The target was a 3-oxoacyl-ACP synthase from Siphonobacter, or possibly one domain of it. Its site combined several strands with neighboring loops and helical segments, and presented a mix of hydrophobic, polar and charged side chains.

Target sequence: MSSSRKEAIHAAMMAVTQETLNDLINQMETIRSSVIEDQEEAQSESYESNNEMLMNDRRDLEGRAEVIRRDLTTLDQMGTEMQHDAVQVGSVVLTDQRNFYVSISRNCEVDGVEYIGISTSAPIYTVLEGKKAGDRFEFADQHYTISEVF

The starting design was a 69-residue minibinder: MPSREEILEEAREEGLLLLEIMGASEDDYDSAMDFARERLRKRLGEDDPEIVEIIEEGLEEAEAEFRRR

Co-folded model of the target and the binder:
């Protein structure tokens, strides 16, 4: 059933996205612990430049984590029960080259089959939008034949 | 066994392709690079540090080329 396949793909995308966020949170916690340890070791010397570097790294990670949280929100709002005949937000697109899931910009895998997550801002989505099973298109000097849209 | 030059070109091509497919923002570029890296490592030599280094070099070339466009 196409609904069952899309549910599995959506779940895999959620799982990899959540795993990425958890890794970023762990990295930020490690930096926080390192800043505390450095300050406790600073007796008569300044460790200010090392802490400044670590705080810059943490701020970068926070920015990346915010993007991932937005991605999780997008995925949470997506339904998986609707079947799509033409490529739109939430569509899975199978081709003879590679497979796509119109959702967020991140890859996932189900039973050894890879799916490239793309947003509606992705360059290839401009070509994919509205396409149906059996349609052909070219992108980046490659030729695709769509076998399934759901 | 693929040569260094073959690995480098394959990584450059794969990285550039995924950037062209996915990339609209800096975060998309990061995702594309992570995906290309994972696929290349699985295909070419997941635990071989020499192959990993060549893959990273090719991906850096892909990103540099993409940004020049």
């Amino acid at each position: 059933m196409s609904s069952s396949r899309k549910e599995a793909i959506h779940a895999a995308m959620m799982a990899v996205t959540q795993e990425t966020l958890n890794d970023l949170i762990n990295q930020m916690e490690t930096i926080r612990s390192s800043v505390i340890e450095d300050q406790e070791e600073a007796q008569s010397e300044s460790y200010e430049s090392n802490n400044e570097m670590l705080m810059n790294d943490r701020r970068d990670l926070e920015g990346r984590a915010e993007v991932i949280r937005r991605d999780l929100t997008t995925l949470d709002q997506m339904g998986t029960e609707m079947q799509h005949d033409a490529v739109q937000v939430g569509s899975v697109v199978l081709t003879d080259q590679r497979n796509f899931y119109v959702s967020i910009s991140r890859n996932c895998e189900v039973d050894g089959v890879e799916y490239i997550g793309i947003s509606t801002s992705a360059p290839i989505y401009t070509v994919l939008e509205g396409k149906k099973a059996g349609d052909r298109f070219e992108f980046a000097d490659q030729h695709y034949t769509i076998s399934e849209v759901f | 066994m693929p040569s260094r030059e073959e690995i480098l070109e394959e990584a450059r091509e794969e990285g550039l392709l995924l950037l062209e497919i996915m990339g609209a923002s800096e975060d998309d570029y990061d995702s594309a690079m992570d995906f290309a890296r994972e696929r290349l490592r699985k295909r070419l030599g997941e635990d071989d540090p020499e192959i990993v280094e060549i893959i990273e070099e090719g991906l850096e070339e892909a990103e540099a080329e993409f940004r020049r466009r």

All structures and outcomes here were computed, and none was measured. Each trial made one or more swaps in the baseline, meaning the best binder up to that point, and was judged against it.

The interaction between the target and the L17->T variant was predicted to be essentially unaffected. In the binder's first helix, L17 had rested against target Q142, whereas the smaller threonine only grazed target R98. The leucine's contact therefore seemed to contribute little, and the baseline stayed as it was.

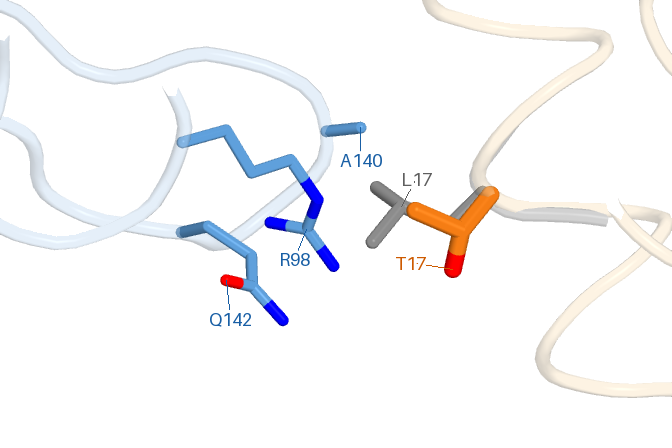
The L17->T swap near target R98, A140 and Q142, with the old side chain in gray, the new one in orange and target residues in blue. These views use one predicted model apiece and draw its polar contacts as dashes; only those that persist from model to model count as bonds in the text.

Taken together, L17->H/D28->N/F35->N appeared to strongly disfavor binding in the prediction. The variant could not be placed reliably on the target, so its contacts were unknown. Besides L17, the swaps replaced two residues in the binder's second helix: D28, which had hydrogen-bonded to target S105, and F35, which had lain across target N107, E114 and I116. No single swap could be blamed, and none was kept.

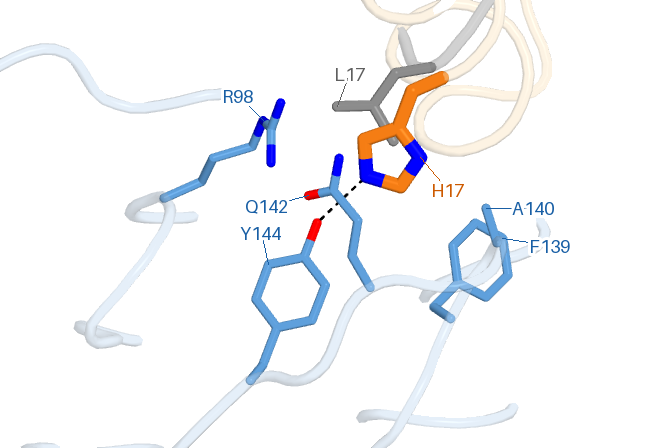
The L17->H swap, shown with target R98, F139, A140, Q142 and Y144.

For D30->R, the predicted verdict was an improved binder. In the second helix, D30 had made no lasting contact, while the longer arginine reached target R64 and lay against it. This brought like charges close, but arginines can stack their flat guanidinium groups, and the added packing may have outweighed the repulsion. R30 entered the baseline.

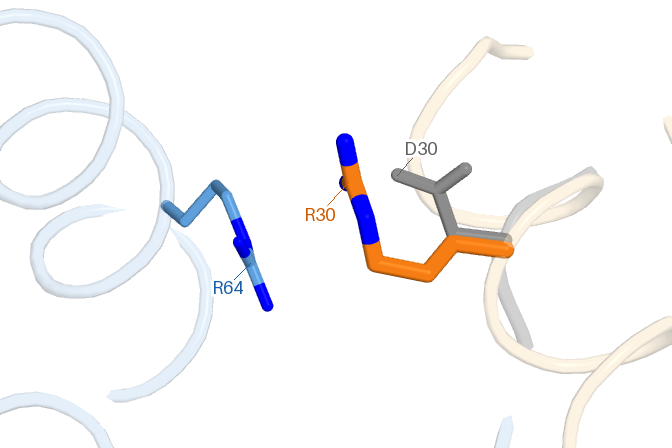
The D30->R swap beside target R64.

With L17->S/G23->Y/D28->H, the modelled interaction suffered badly. Binder S17 hydrogen-bonded to target R98, and Y23, in the loop between the first two helices, leaned on target P123. H28 still touched target S105 but lacked the aspartate's hydrogen bond. Despite new contacts from binder I21 and M22, the backbone bond from I21 to target I124 disappeared, as did the bond from binder S31 to the target S105 backbone and the packing of binder A24 against target S121. These losses suggested a disturbed fit around the loop, and the swaps were dropped.

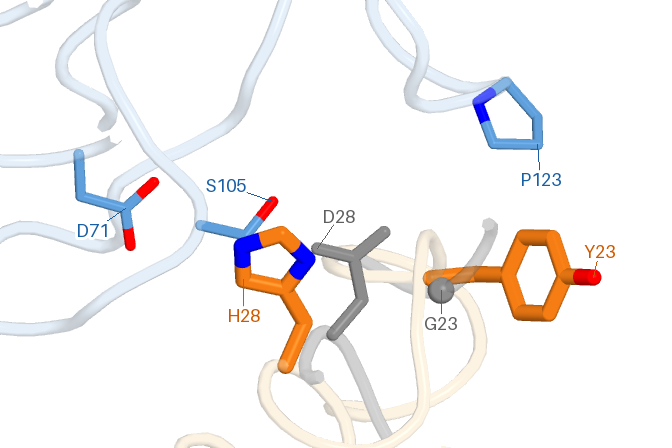
The D28->H and G23->Y swaps with target D71, S105 and P123.

As a set, G23->A/E38->Y/R39->F was predicted to disfavor binding. Binder A23, like the glycine, only brushed target P123. In the second helix, Y38 replaced a marginal contact with target N107 by hydrogen-bonding to target E109 and packing against target E114. F39 gave up the arginine's salt bridge to E114 and most of its contact there, while binder E14 gained a salt bridge to target R98. The looser contact at position 39 may have outweighed the gains, though the trial did not isolate it. The baseline stood.

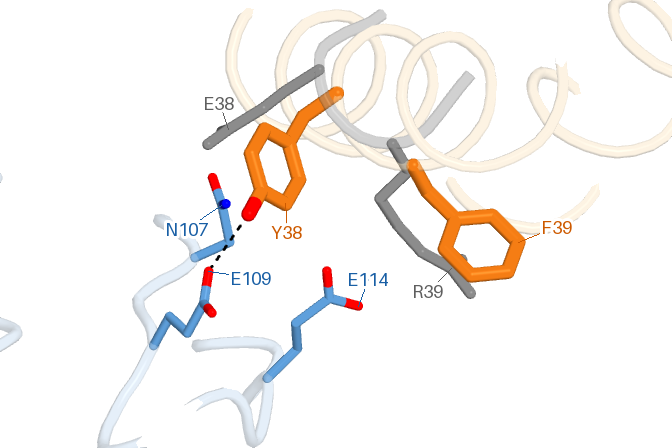
The E38->Y and R39->F swaps with target N107, E109 and E114.

The computed verdict on E20->L/D28->Y was a severely impaired binder. In the first helix, position 20 moved its contact from target A140 to F139. Binder Y28 lay against target V67 and S105 and hydrogen-bonded to target D71 instead of S105. Binder M22 and D27 picked up contacts, but the backbone bond between binder I21 and target I124 was lost again. A bulky ring at position 28 had now twice accompanied that loss, suggesting that it displaced the binder. Neither swap was kept.

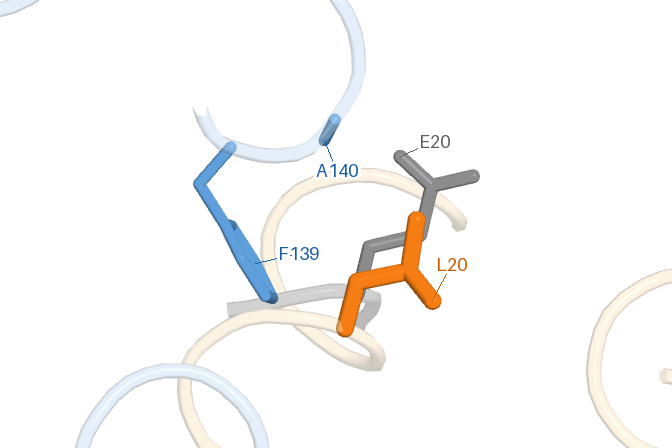
The E20->L swap beside target F139 and A140.

The target's interaction with the E20->L/M22->F/G23->L variant was predicted to suffer greatly. No dependable bound arrangement emerged, leaving no new contacts to explain the result. In the baseline, M22 at the end of the first helix fitted against target S105 and I116. A rigid ring there, or a leucine in place of the adjacent glycine, might have crowded the turn. The baseline was retained.

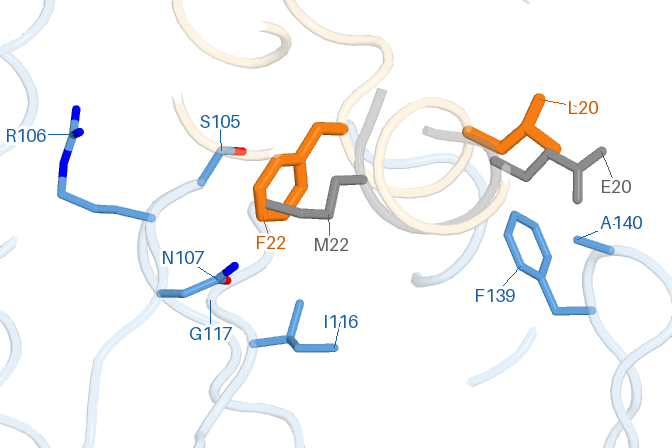
The M22->F and E20->L swaps with target S105, R106, N107, I116, G117, F139 and A140.

In combination, I21->T/D27->I/F35->V appeared to weaken predicted binding. In the first helix, T21 kept the backbone bond and packing with target I124 but lost the isoleucine's contact with target F139. In the second, I27 met target V67 as the aspartate had, and V35 held target N107 while letting go of E114 and I116. Binder S31 gained packing against target S105, and binder R39 came near the like-charged target R98. Reduced hydrophobic contact at position 21 was one plausible cause, and the set was discarded.

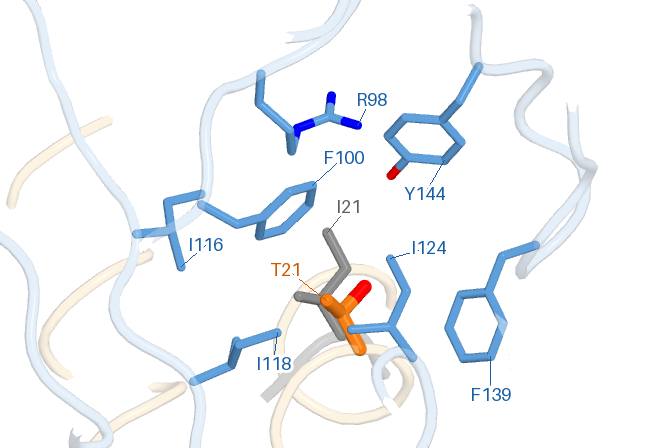
The I21->T swap among target R98, F100, I116, I118, I124, F139 and Y144.

For M22->L/E38->S, the prediction was an impaired binder. L22 touched target I118 instead of S105 and I116, and S38 lost even the glutamate's faint contact with target N107. Binder S31 added packing against target S105. A branched leucine may have been unable to follow the path of the flexible methionine, although a cost from the serine could not be excluded. Both swaps were left behind.

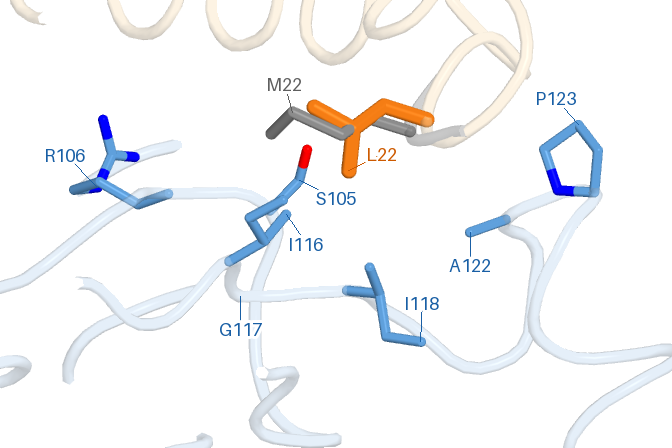
The M22->L swap with target S105, R106, I116, G117, I118, A122 and P123.

The interaction between the target and the D28->E variant was expected to suffer. Glutamate kept the charge and still touched target S105, but no longer hydrogen-bonded to it. Because this swap came alone, it gave the clearest sign that the aspartate's short reach mattered, probably by placing the carboxylate where the serine could bond to it. The baseline kept D28.

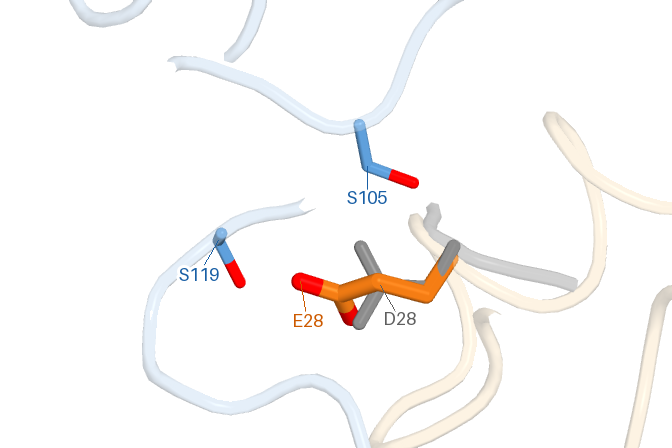
The D28->E swap beside target S105 and S119.

Taken as a pair, F35->T/E38->Y appeared to favor binding in the prediction. T35 kept only the contact with target N107, while Y38 hydrogen-bonded to target E109 and lay against E114. Binder S31 again packed against target S105, and binder R39 approached target R98. The tyrosine's reach across the strands may have helped, perhaps with room freed by the smaller threonine. It had made the same contacts in an earlier losing set, however, so those contacts did not guarantee a gain. Both swaps joined R30 in the baseline.

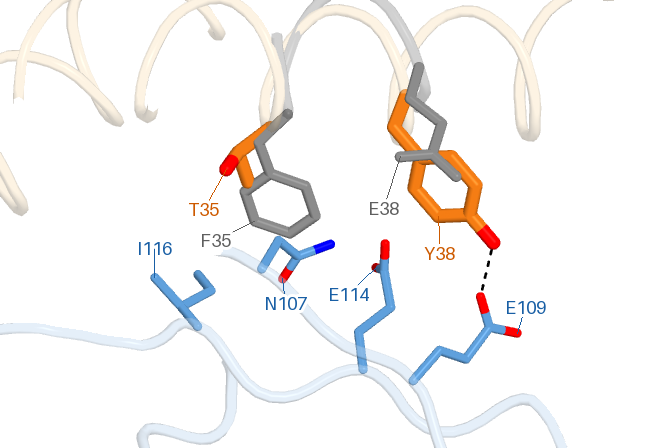
The F35->T and E38->Y swaps with target N107, E109, E114 and I116.

The predicted verdict on S3->T was an equivalent binder. This position lay in the loop at the binder's N-terminus, where neither side chain kept any contact with the target. A conservative change away from the interface presumably had little to act on, and S3 stayed.

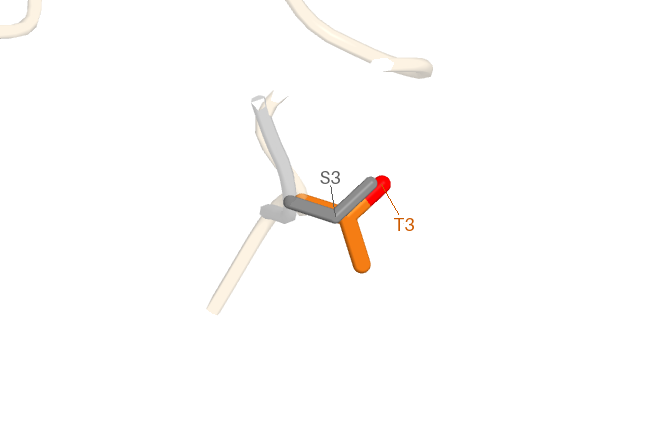
The S3->T swap, with no target residue near enough to be drawn.

With L17->F/G23->S/R39->K, the computed interaction suffered heavily. F17 pressed against target R98 and I116 instead of Q142, S23 only skimmed target P123, and K39 kept the salt bridge to target E114 without the arginine's packing. The binder shifted, parting its E20 from target A140, its M22 from target I116 and its R30 from the charge of target R64. New salt bridges formed along the second helix, but binder E14 came close to the like-charged target E114. The large ring at position 17 may have driven the shift. The baseline was unchanged.

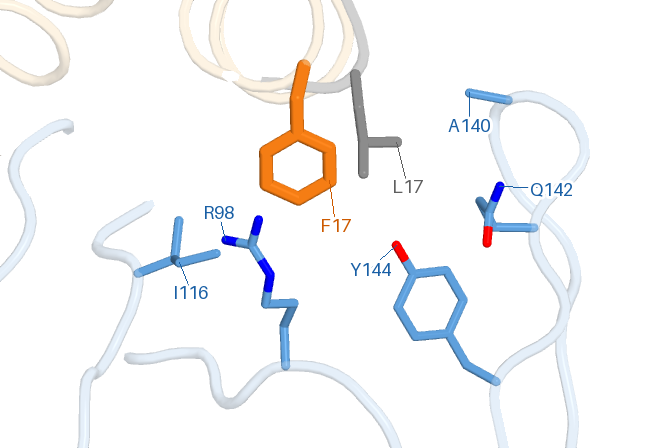
The L17->F swap with target R98, I116, A140, Q142 and Y144.

Applied together, E20->R/R39->L/R69->E was predicted to favor binding. R20 exchanged the glutamate's packing against target A140 for glancing contacts with target P123, F139 and A140. L39 stayed against target E114 and removed a positive charge from beside target R98. Its salt bridge to E114 was gone, but binder K42 now formed one. The binder's C-terminal position 69 had no steady contact before or after. Relief of repulsion, with K42 taking over the pairing, was a reasonable but unisolated explanation. All three swaps were carried forward.

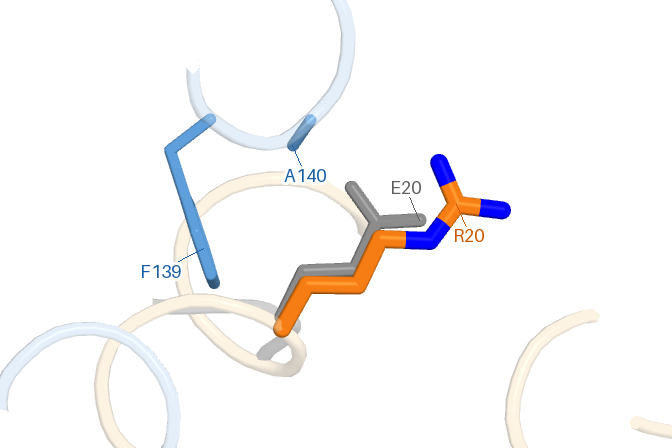
The E20->R swap beside target F139 and A140.

For A24->N, the modelled verdict was a binder on a par with the baseline. In the loop, alanine had rested against target S121, whereas asparagine hydrogen-bonded to that residue's backbone. The polar contact seemed to be worth about as much as the packing it replaced, and A24 was retained.

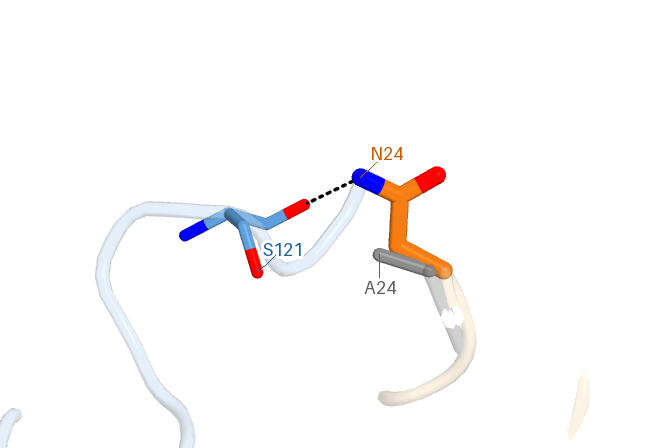
The A24->N swap beside target S121.

The target's interaction with the L39->H variant was predicted to suffer. Histidine preserved the packing against target E114 and added a hydrogen bond to it, but the salt bridge from binder K42 to E114 vanished. The histidine may have competed for the carboxylate, replacing a charge pair with something less valuable. L39 stayed.

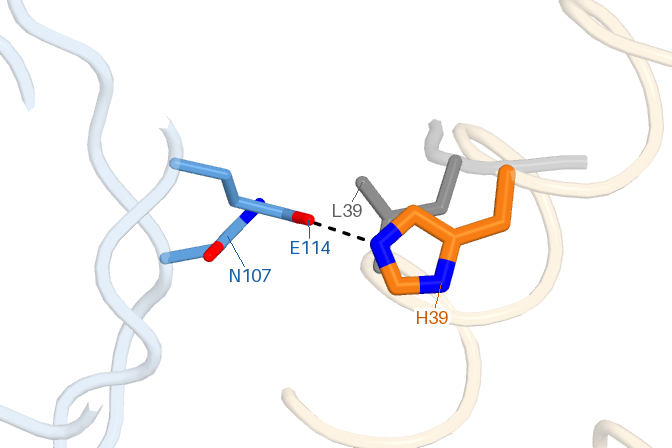
The L39->H swap with target N107 and E114.

The best design overall carried E20->R/D30->R/F35->T/E38->Y/R39->L/R69->E. It was predicted to bind far better than the starting design, and its interface was modelled with confidence.

Final sequence: MPSREEILEEAREEGLLLLRIMGASEDDYRSAMDTARYLLRKRLGEDDPEIVEIIEEGLEEAEAEFRRE

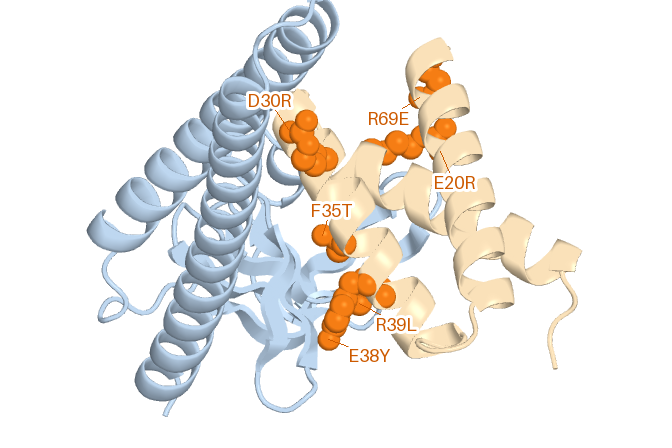
The whole final complex, with the target in pale blue, the binder in pale orange and the side chains that differ from the start as orange spheres.

The predictions favored a binder whose first helix ended in hydrophobic side chains: I21 against target I124 and F139, with a backbone bond to I124, and a flexible M22 against target S105 and I116. Both were changed only in losing combinations, so their importance was inferred. Early in the second helix, the favored design had short hydrogen-bonding residues, D28 and S31, engaging target S105, with D27 against target V67. Every variant that replaced D28 fared worse, even with glutamate. Arginine at binder position 30, lying against target R64, was the only gain traced to a single swap.

Further along that helix, the predictions favored a small T35 at target N107 paired with Y38 reaching target E109, and a nonpolar L39 that left binder K42 free to pair with target E109 and E114. Threonine was tolerated at binder position 17 and asparagine at 24. The changes to avoid were a longer side chain at 28 and histidine at 39 and, on the weaker evidence of combined swaps, rings at 17 and replacements for G23. Added contacts were repeatedly a poor trade for predicted binding when they came at the expense of the existing hydrogen bonds to target S105 and I124.